# An antibody Fv against a DUF2769 domain-containing protein

The target was a small, cysteine-rich protein containing a DUF2769 domain. Its sequence, which may be just one domain of the protein, was: MAKVKDTPENLKICLQGNCDKCPSYPEGSGEGLYCARSKSKKPIERKGCNCPECPVWIDNGLSGMYYCIKGSAI

The site combined helical residues (K12, I13, P55, W57, I58 and D59) with loop residues (Q16 to N18, C49, N50, P52, E53, G61 and S63 to M65). It offered both hydrophobic surface and exposed charges.

The binder was an antibody Fv, which started as: VH: EVKLVESGGGLVQPGGSLKLSCATSGFTIDETRMYWVRQNSEKRLEWVAFIWFEPDGTFYADIVKGRFTISRDNAKNTLYLQMSRLKSEDTAMYYCTRGAFLPISPGRRGAVMKDWGQGTLVTVSA VL: DIQMTQTTSSLSASLGDRVTISCRASQDIYHVLNWYQQKPDGTVKLLIFYRNYLVSGVPSRFSGSGSGTDYSLTISNLEQEDIATYFCQQKFTRPQTFGGGTKLEIL

This is the structural model for those sequences.
Amino acid sequence: MAKVKDTPENLKICLQGNCDKCPSYPEGSGEGLYCARSKSKKPIERKGCNCPECPVWIDNGLSGMYYCIKGSAI
Amino acid sequence: EVKLVESGGGLVQPGGSLKLSCATSGFTIDETRMYWVRQNSEKRLEWVAFIWFEPDGTFYADIVKGRFTISRDNAKNTLYLQMSRLKSEDTAMYYCTRGAFLPISPGRRGAVMKDWGQGTLVTVSA
Amino acid sequence: DIQMTQTTSSLSASLGDRVTISCRASQDIYHVLNWYQQKPDGTVKLLIFYRNYLVSGVPSRFSGSGSGTDYSLTISNLEQEDIATYFCQQKFTRPQTFGGGTKLEIL
Repeated sequence: MAKVKDTPENLKICLQGNCDKCPSYPEGSGEGLYCARSKSKKPIERKGCNCPECPVWIDNGLSGMYYCIKGSAI
Repeated sequence: EVKLVESGGGLVQPGGSLKLSCATSGFTIDETRMYWVRQNSEKRLEWVAFIWFEPDGTFYADIVKGRFTISRDNAKNTLYLQMSRLKSEDTAMYYCTRGAFLPISPGRRGAVMKDWGQGTLVTVSA
Repeated sequence: DIQMTQTTSSLSASLGDRVTISCRASQDIYHVLNWYQQKPDGTVKLLIFYRNYLVSGVPSRFSGSGSGTDYSLTISNLEQEDIATYFCQQKFTRPQTFGGGTKLEIL
């Protein structure tokens, strides 16, 4: 089971200045909450990662980076 | 006991450079989230830089990006801030802070700037 | 960036009073708000995190509340040691911004 639940609140937190402001975020994709869902459908260039300061990441005790590349936390 | 002591501040001309140090004890800096925060003459606090243990785990406020570099020496338990192309608006008291996770409930936590040093003053003036 | 506003810059009260310091965010921050105390000598301490969780060792007369964009720090039974400036900080998104501070003086 994924460590992060896919909820409307988690998605809002993710897309209100966390994932969507990430340097690696695929602009215009409509994607988000990779740590709960799955990796991006778009190729991702590693340009930096906002995850370590994201409230969803922190609240759920995550320790990884680039969930947009590797998929959901388990 | 956690302790952080900043040093390296001083008077510098615009365009100049300065390297701040933050000597730490009572914890291991190599697995710890660390921040630089500054306070200007109007007493406003402003986050400057963040470092943690991952290879691309450094982040900067937009107004210092490209001019400041946060780094650490794990063997010396010391955090650094290399400042270049200094401007008058960089004049401030610079604090280093130890990040921590504090428990909210089982399996939940919050991130904080837990421990702060006394600060070191940087003055950028002609 | 999220703007944090503490509209009261200075506030005076008497020993034993109860005071409330307000902090407003320019958007919802989902309780991801911390409170710091800065003593006159410049020493900074974390008091409260995640809206209302009290840091170990901080007196229970300190409490936090609020939701959405509006948050408050309440200090009951004021003591001389509470003379300080109080800052809120959002850690919802980078850059983690601080309010302008509220200076508390005791008459």

Numbering runs sequentially along each chain, and binder residues are marked heavy-chain or light-chain. A script chose the substitutions, making each design from the parent, the highest-ranked sequence up to that point. All structures and outcomes here were predicted by a model, so real binding may differ.

## The target's acidic residues, E53 and D59

The first design combined heavy-chain R108K with light-chain Q96H, and it ranked better than the start. In CDR-H3, lysine kept the salt bridge that arginine had made with target D59. In CDR-L3, histidine rested against target E53, where glutamine had formed a hydrogen bond. Nearby, heavy-chain F50 gained contact with target P52, while heavy-chain R33 lost its hydrogen bond to that residue's backbone. Neither substitution could be credited alone, and both were carried forward in the new parent.

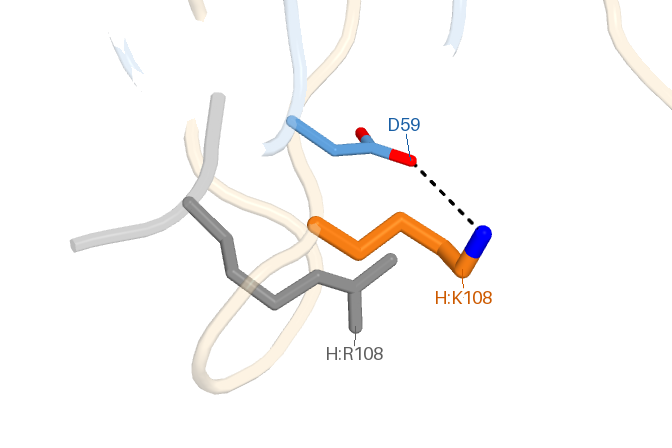
Heavy-chain R108K beside target D59, with the old side chain in gray, the new one in orange and target residues in blue. Each close-up shows one of several predicted models, with close polar atoms joined by dashes; the text counts only contacts that most of the models share.

Heavy-chain Y35R with heavy-chain R109K ranked far worse. The tyrosine in CDR-H1 had both lain against target E53 and hydrogen-bonded to it, and arginine replaced this with a salt bridge. Heavy-chain R109 had contacted target I58 and hydrogen-bonded with the backbone there and with D59, whereas lysine only grazed them. The new charge pair apparently could not make up for the lost fit.

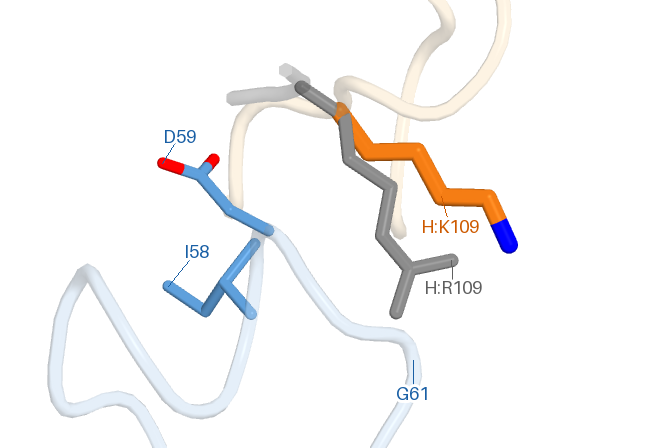
Heavy-chain R109K with target I58, D59 and G61.

When heavy-chain R109K was paired with heavy-chain A111N, the design ranked lower than the parent. The binder shifted, and the lysine moved to target W57 and S63. Alanine had touched target I58, but asparagine met P52 and hydrogen-bonded to E53, while heavy-chain Y35 lost its hold on E53. Both R109K designs gave up the hydrogen bond to the I58 backbone, perhaps because lysine lacks arginine's broad guanidinium group, although each carried a second substitution.

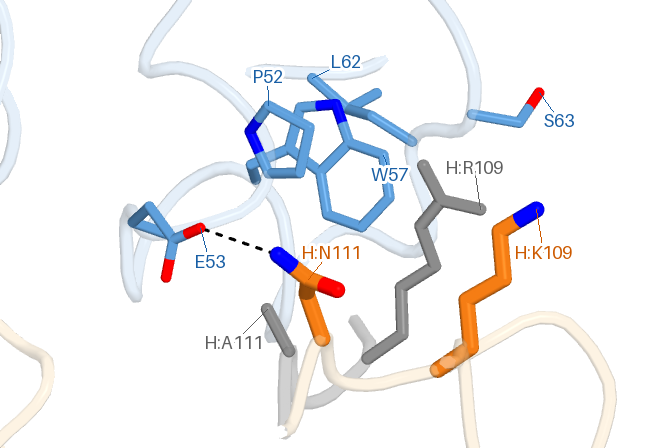
Heavy-chain R109K and A111N near target P52, E53, W57 and S63, with the old binder laid onto the new pose.

## CDR-H2 and the surface around target P52

Heavy-chain W52Y together with heavy-chain A111Y left the ranking about the same. The pose nevertheless moved. Tryptophan had lain against target W57 and S63, while its replacement reached P23, G48 and C49 and hydrogen-bonded to N50. The tyrosine at heavy-chain 111 met target P52 instead of I58, and heavy-chain Y35 again lost E53. One set of contacts seemed to have been traded for another of similar worth, and the parent stayed.

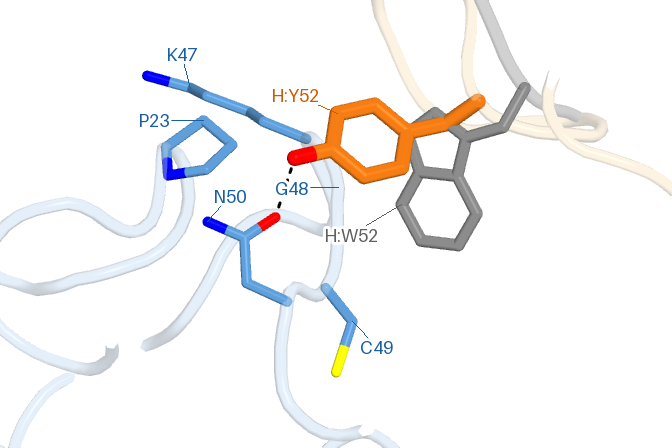
Heavy-chain W52Y near target P23, G48, C49 and N50, with the old binder laid onto the new pose.

For heavy-chain F50N with light-chain Y30E, the predicted effect was strongly negative. In the parent, the phenylalanine covered target P52 and E53, and the CDR-L1 tyrosine lay along K12 and Q16, hydrogen-bonding to the latter. The model could not place the variant reliably, so its contacts were unknown. Losing aromatic surface on both chains was a plausible cause.

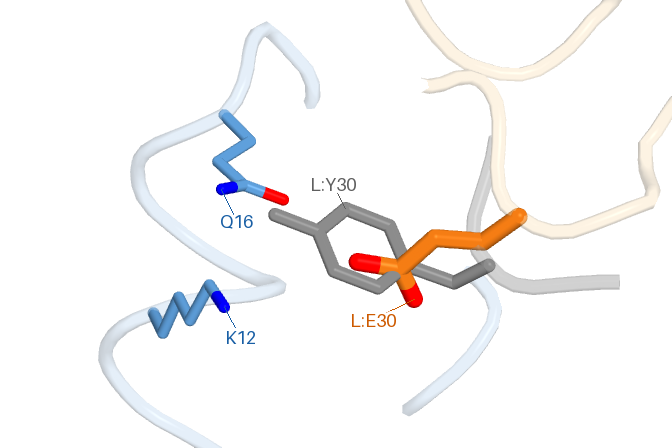
Light-chain Y30E with target K12 and Q16.

A design carrying heavy-chain F59I and light-chain K91L was much less likely to bind, by the model. The phenylalanine had spanned target P52 and M65, but isoleucine sat against the more polar N50 and E53. Leucine could not replace the lysine's salt bridge to target E53 and only brushed P55. Heavy-chain K108 also lost its bridge to target D59, so both charge pairing and hydrophobic fit may have suffered.

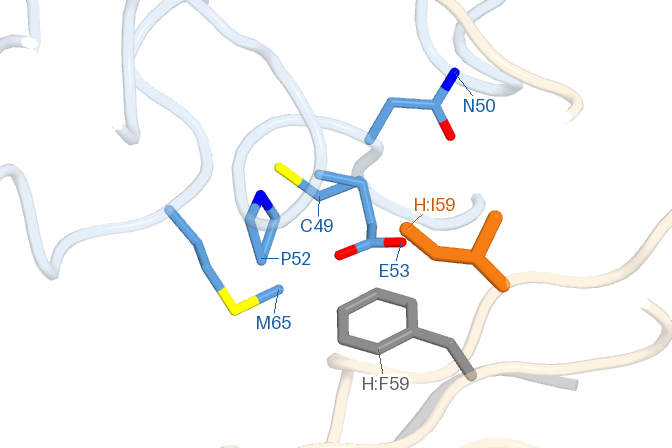
Heavy-chain F59I with target N50, P52, E53 and M65.

Heavy-chain R33K and G107N together ranked far lower. Lysine preserved the arginine's salt bridge to target E53, and position 107 hardly reached the target as either residue. Heavy-chain R109 lost its hydrogen bond to the target I58 backbone, but the contacts did little to explain so large a drop. Glycine allows backbone shapes that other residues resist, so CDR-H3 may have been strained.

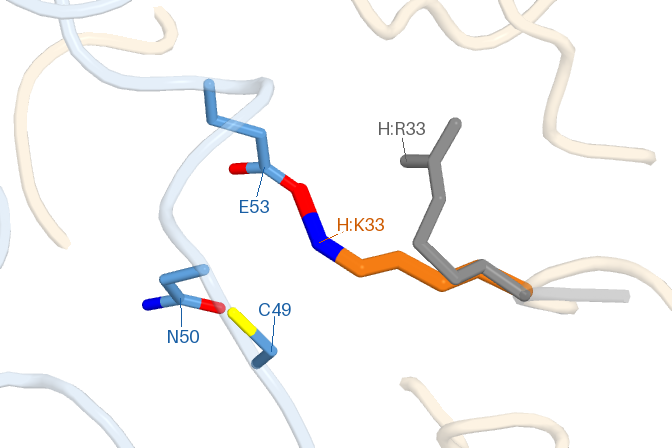
Heavy-chain R33K near target C49, N50 and E53, with the old binder laid onto the new pose.

## The target loops at G17 and S63

On its own, light-chain T93E ranked far worse. The CDR-L3 threonine had nestled against target G17, and with glutamate the model found no dependable arrangement of the complex. A glycine lets a partner come close to the backbone, which probably left a poor setting for a charged group that prefers water.

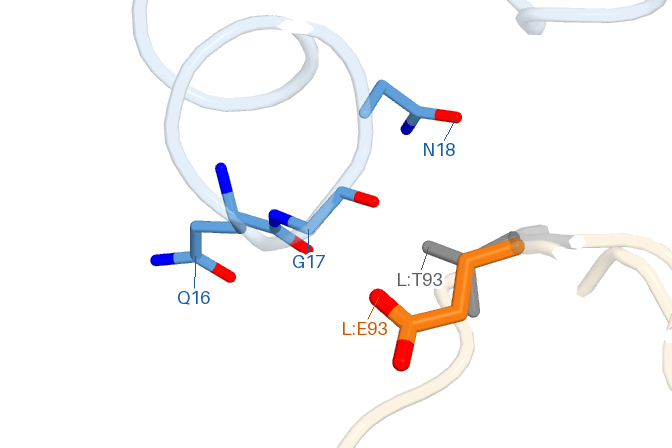
Light-chain T93E near target Q16, G17 and N18, with the variant laid onto the earlier design's pose.

Heavy-chain W52Y, this time alone, ranked higher and became the parent. Where tryptophan had touched target W57 and S63, tyrosine lay against P52, W57 and M65 and hydrogen-bonded to the S63 backbone. Heavy-chain F50 gave up its contact with target P52. Tyrosine probably suited this patch because its ring could cover hydrophobic side chains while its hydroxyl reached exposed backbone. The earlier pairing with heavy-chain A111Y had shown no such gain, suggesting that the bulky residue at 111 had prevented this fit.

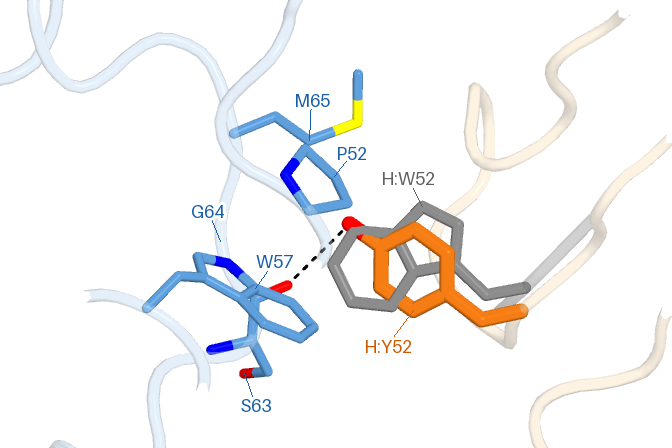
Heavy-chain W52Y with target P52, W57, S63, G64 and M65.

The neighboring substitution, heavy-chain F53M, made little difference to the ranking and was not kept. Phenylalanine had touched target S63, whereas methionine made no consistent contact. Heavy-chain Y52 picked up contact with S63 and heavy-chain E54 with target M65, which may have covered the loss.

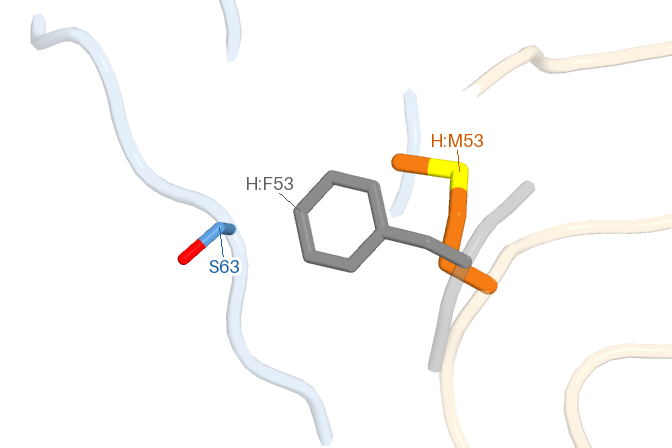
Heavy-chain F53M with target S63.

With heavy-chain F50Q, the design ranked far below the parent. Glutamine hydrogen-bonded to target E53, against which the phenylalanine had rested, but the binder shifted. Heavy-chain Y52 lost both target W57 and its hydrogen bond to S63. The ring at position 50 thus seemed to help seat its neighbors, a role the added hydrogen bond did not fill. This also fitted the earlier design containing F50N.

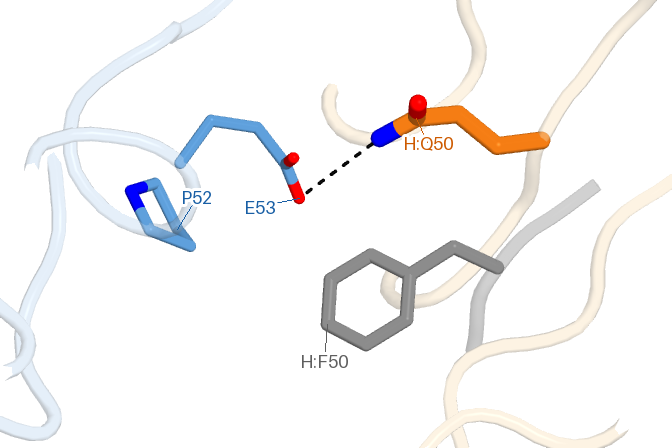
Heavy-chain F50Q with target P52 and E53.

Light-chain T93D had a strongly negative predicted effect. As with glutamate, the threonine's contact with target G17 gave way to a complex the model could not settle on. Aspartate is close to threonine in size, so the two results pointed toward negative charge, or the loss of threonine's branched shape, more than length.

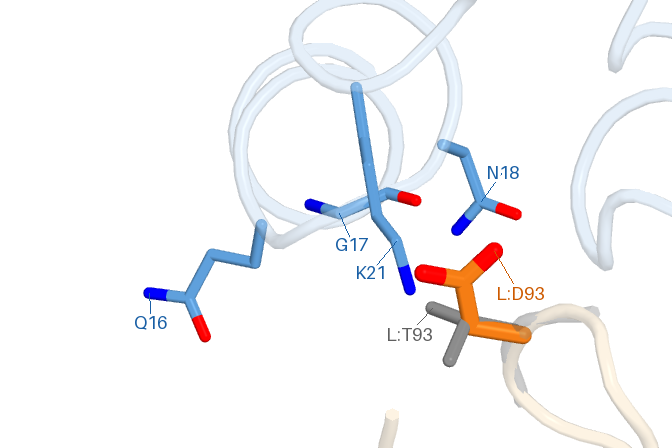
Light-chain T93D near target Q16, G17, N18 and K21, with the variant laid onto the earlier design's pose.

## The heavy-chain loops over target M65 and I58

Heavy-chain D56G combined with heavy-chain G107T ranked worse. The aspartate had leaned on target M65, and glycine made no lasting contact. Threonine at 107, like the glycine before it, scarcely met the target. The pose shifted, and heavy-chain Y52 again lost target W57 and the S63 hydrogen bond. Adding a glycine to one loop and removing one from another could each have altered loop shape.

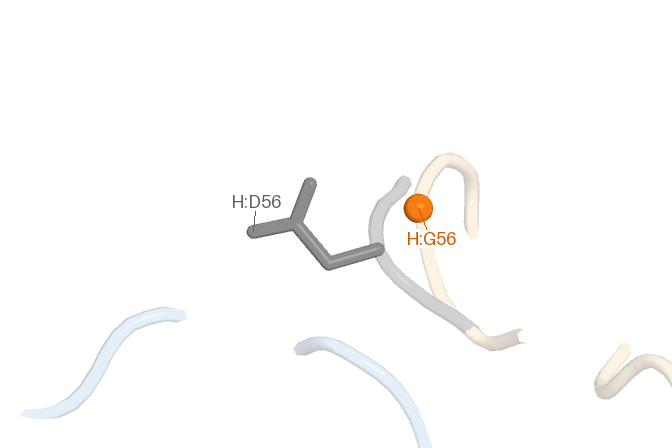
Heavy-chain D56G, with the old binder laid onto the new pose and no target residue close enough to be drawn.

The model judged heavy-chain F59G much less likely to bind. Removing the ring gave up its contacts with target P52 and M65, and glycine only skimmed N50. The losses spread to the hydrogen bond from heavy-chain Y52 to target S63 and the salt bridge from heavy-chain K108 to target D59. Consistent with the F59I design, a broad ring here appeared to steady the wider interface.

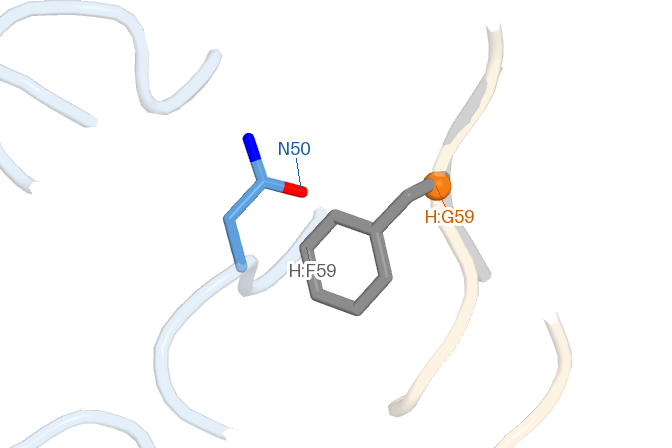
Heavy-chain F59G near target N50, with the old binder laid onto the new pose.

Heavy-chain Y35N with heavy-chain F101W ranked lower. Tryptophan kept the phenylalanine's contact with target I58 and added W57. The shorter asparagine, however, did not maintain the tyrosine's hold on target E53, and heavy-chain K108 came away from target D59. These losses probably outweighed the extra hydrophobic contact, though the tryptophan was never tested alone.

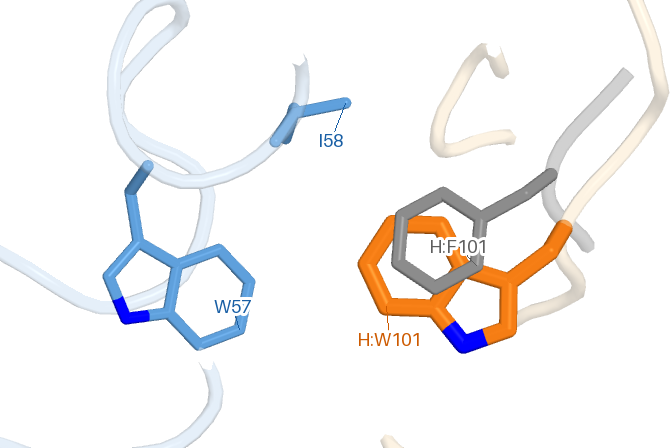
Heavy-chain F101W with target W57 and I58.

## What this target wants from a binder

The best design carried heavy-chain W52Y and R108K and light-chain Q96H. It ranked far better than the start, and its interface was predicted with confidence. Its sequence was: VH: EVKLVESGGGLVQPGGSLKLSCATSGFTIDETRMYWVRQNSEKRLEWVAFIYFEPDGTFYADIVKGRFTISRDNAKNTLYLQMSRLKSEDTAMYYCTRGAFLPISPGKRGAVMKDWGQGTLVTVSA VL: DIQMTQTTSSLSASLGDRVTISCRASQDIYHVLNWYQQKPDGTVKLLIFYRNYLVSGVPSRFSGSGSGTDYSLTISNLEQEDIATYFCQQKFTRPHTFGGGTKLEIL

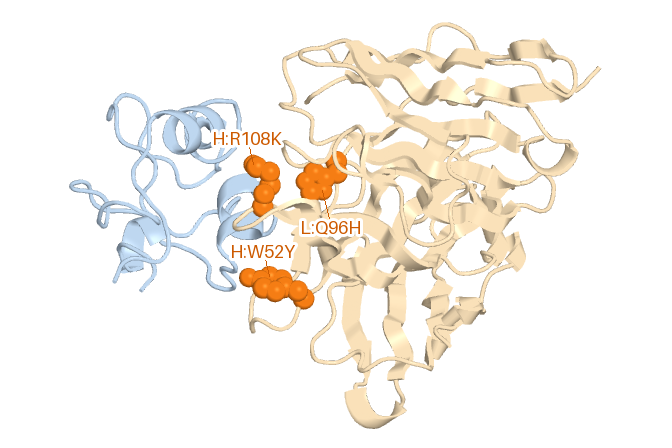
The whole final complex, with the target in pale blue, the binder in pale orange and side chains that differ from the start as orange spheres.

The predictions favored surrounding target E53 with both charge and rings: salt bridges from heavy-chain R33 and light-chain K91, a hydrogen bond from heavy-chain Y35, and close contact from heavy-chain F50 and light-chain H96. Over target P52, W57 and M65, they favored aromatic residues, with phenylalanine at heavy-chain 59 and a tyrosine at heavy-chain 52 that also reached the S63 backbone. Single substitutions gave the clearest support for heavy-chain F50, Y52 and F59, while heavy-chain 53 tolerated methionine.

At target I58 and D59, the preferred design had a positive charge at heavy-chain 108, arginine at 109 and a small residue at 111, with glycine at 107, although all this evidence came from paired substitutions. On the other side, light-chain Y30, F92 and T93 covered the target from K12 to N18.

The predictions argued against an acidic residue facing target G17 and against giving up the rings at heavy-chain 50 or 59. They also discouraged trading an existing fit for another polar contact to target E53, since the designs that did so with arginine at heavy-chain 35, glutamine at 50 or asparagine at 111 all ranked lower.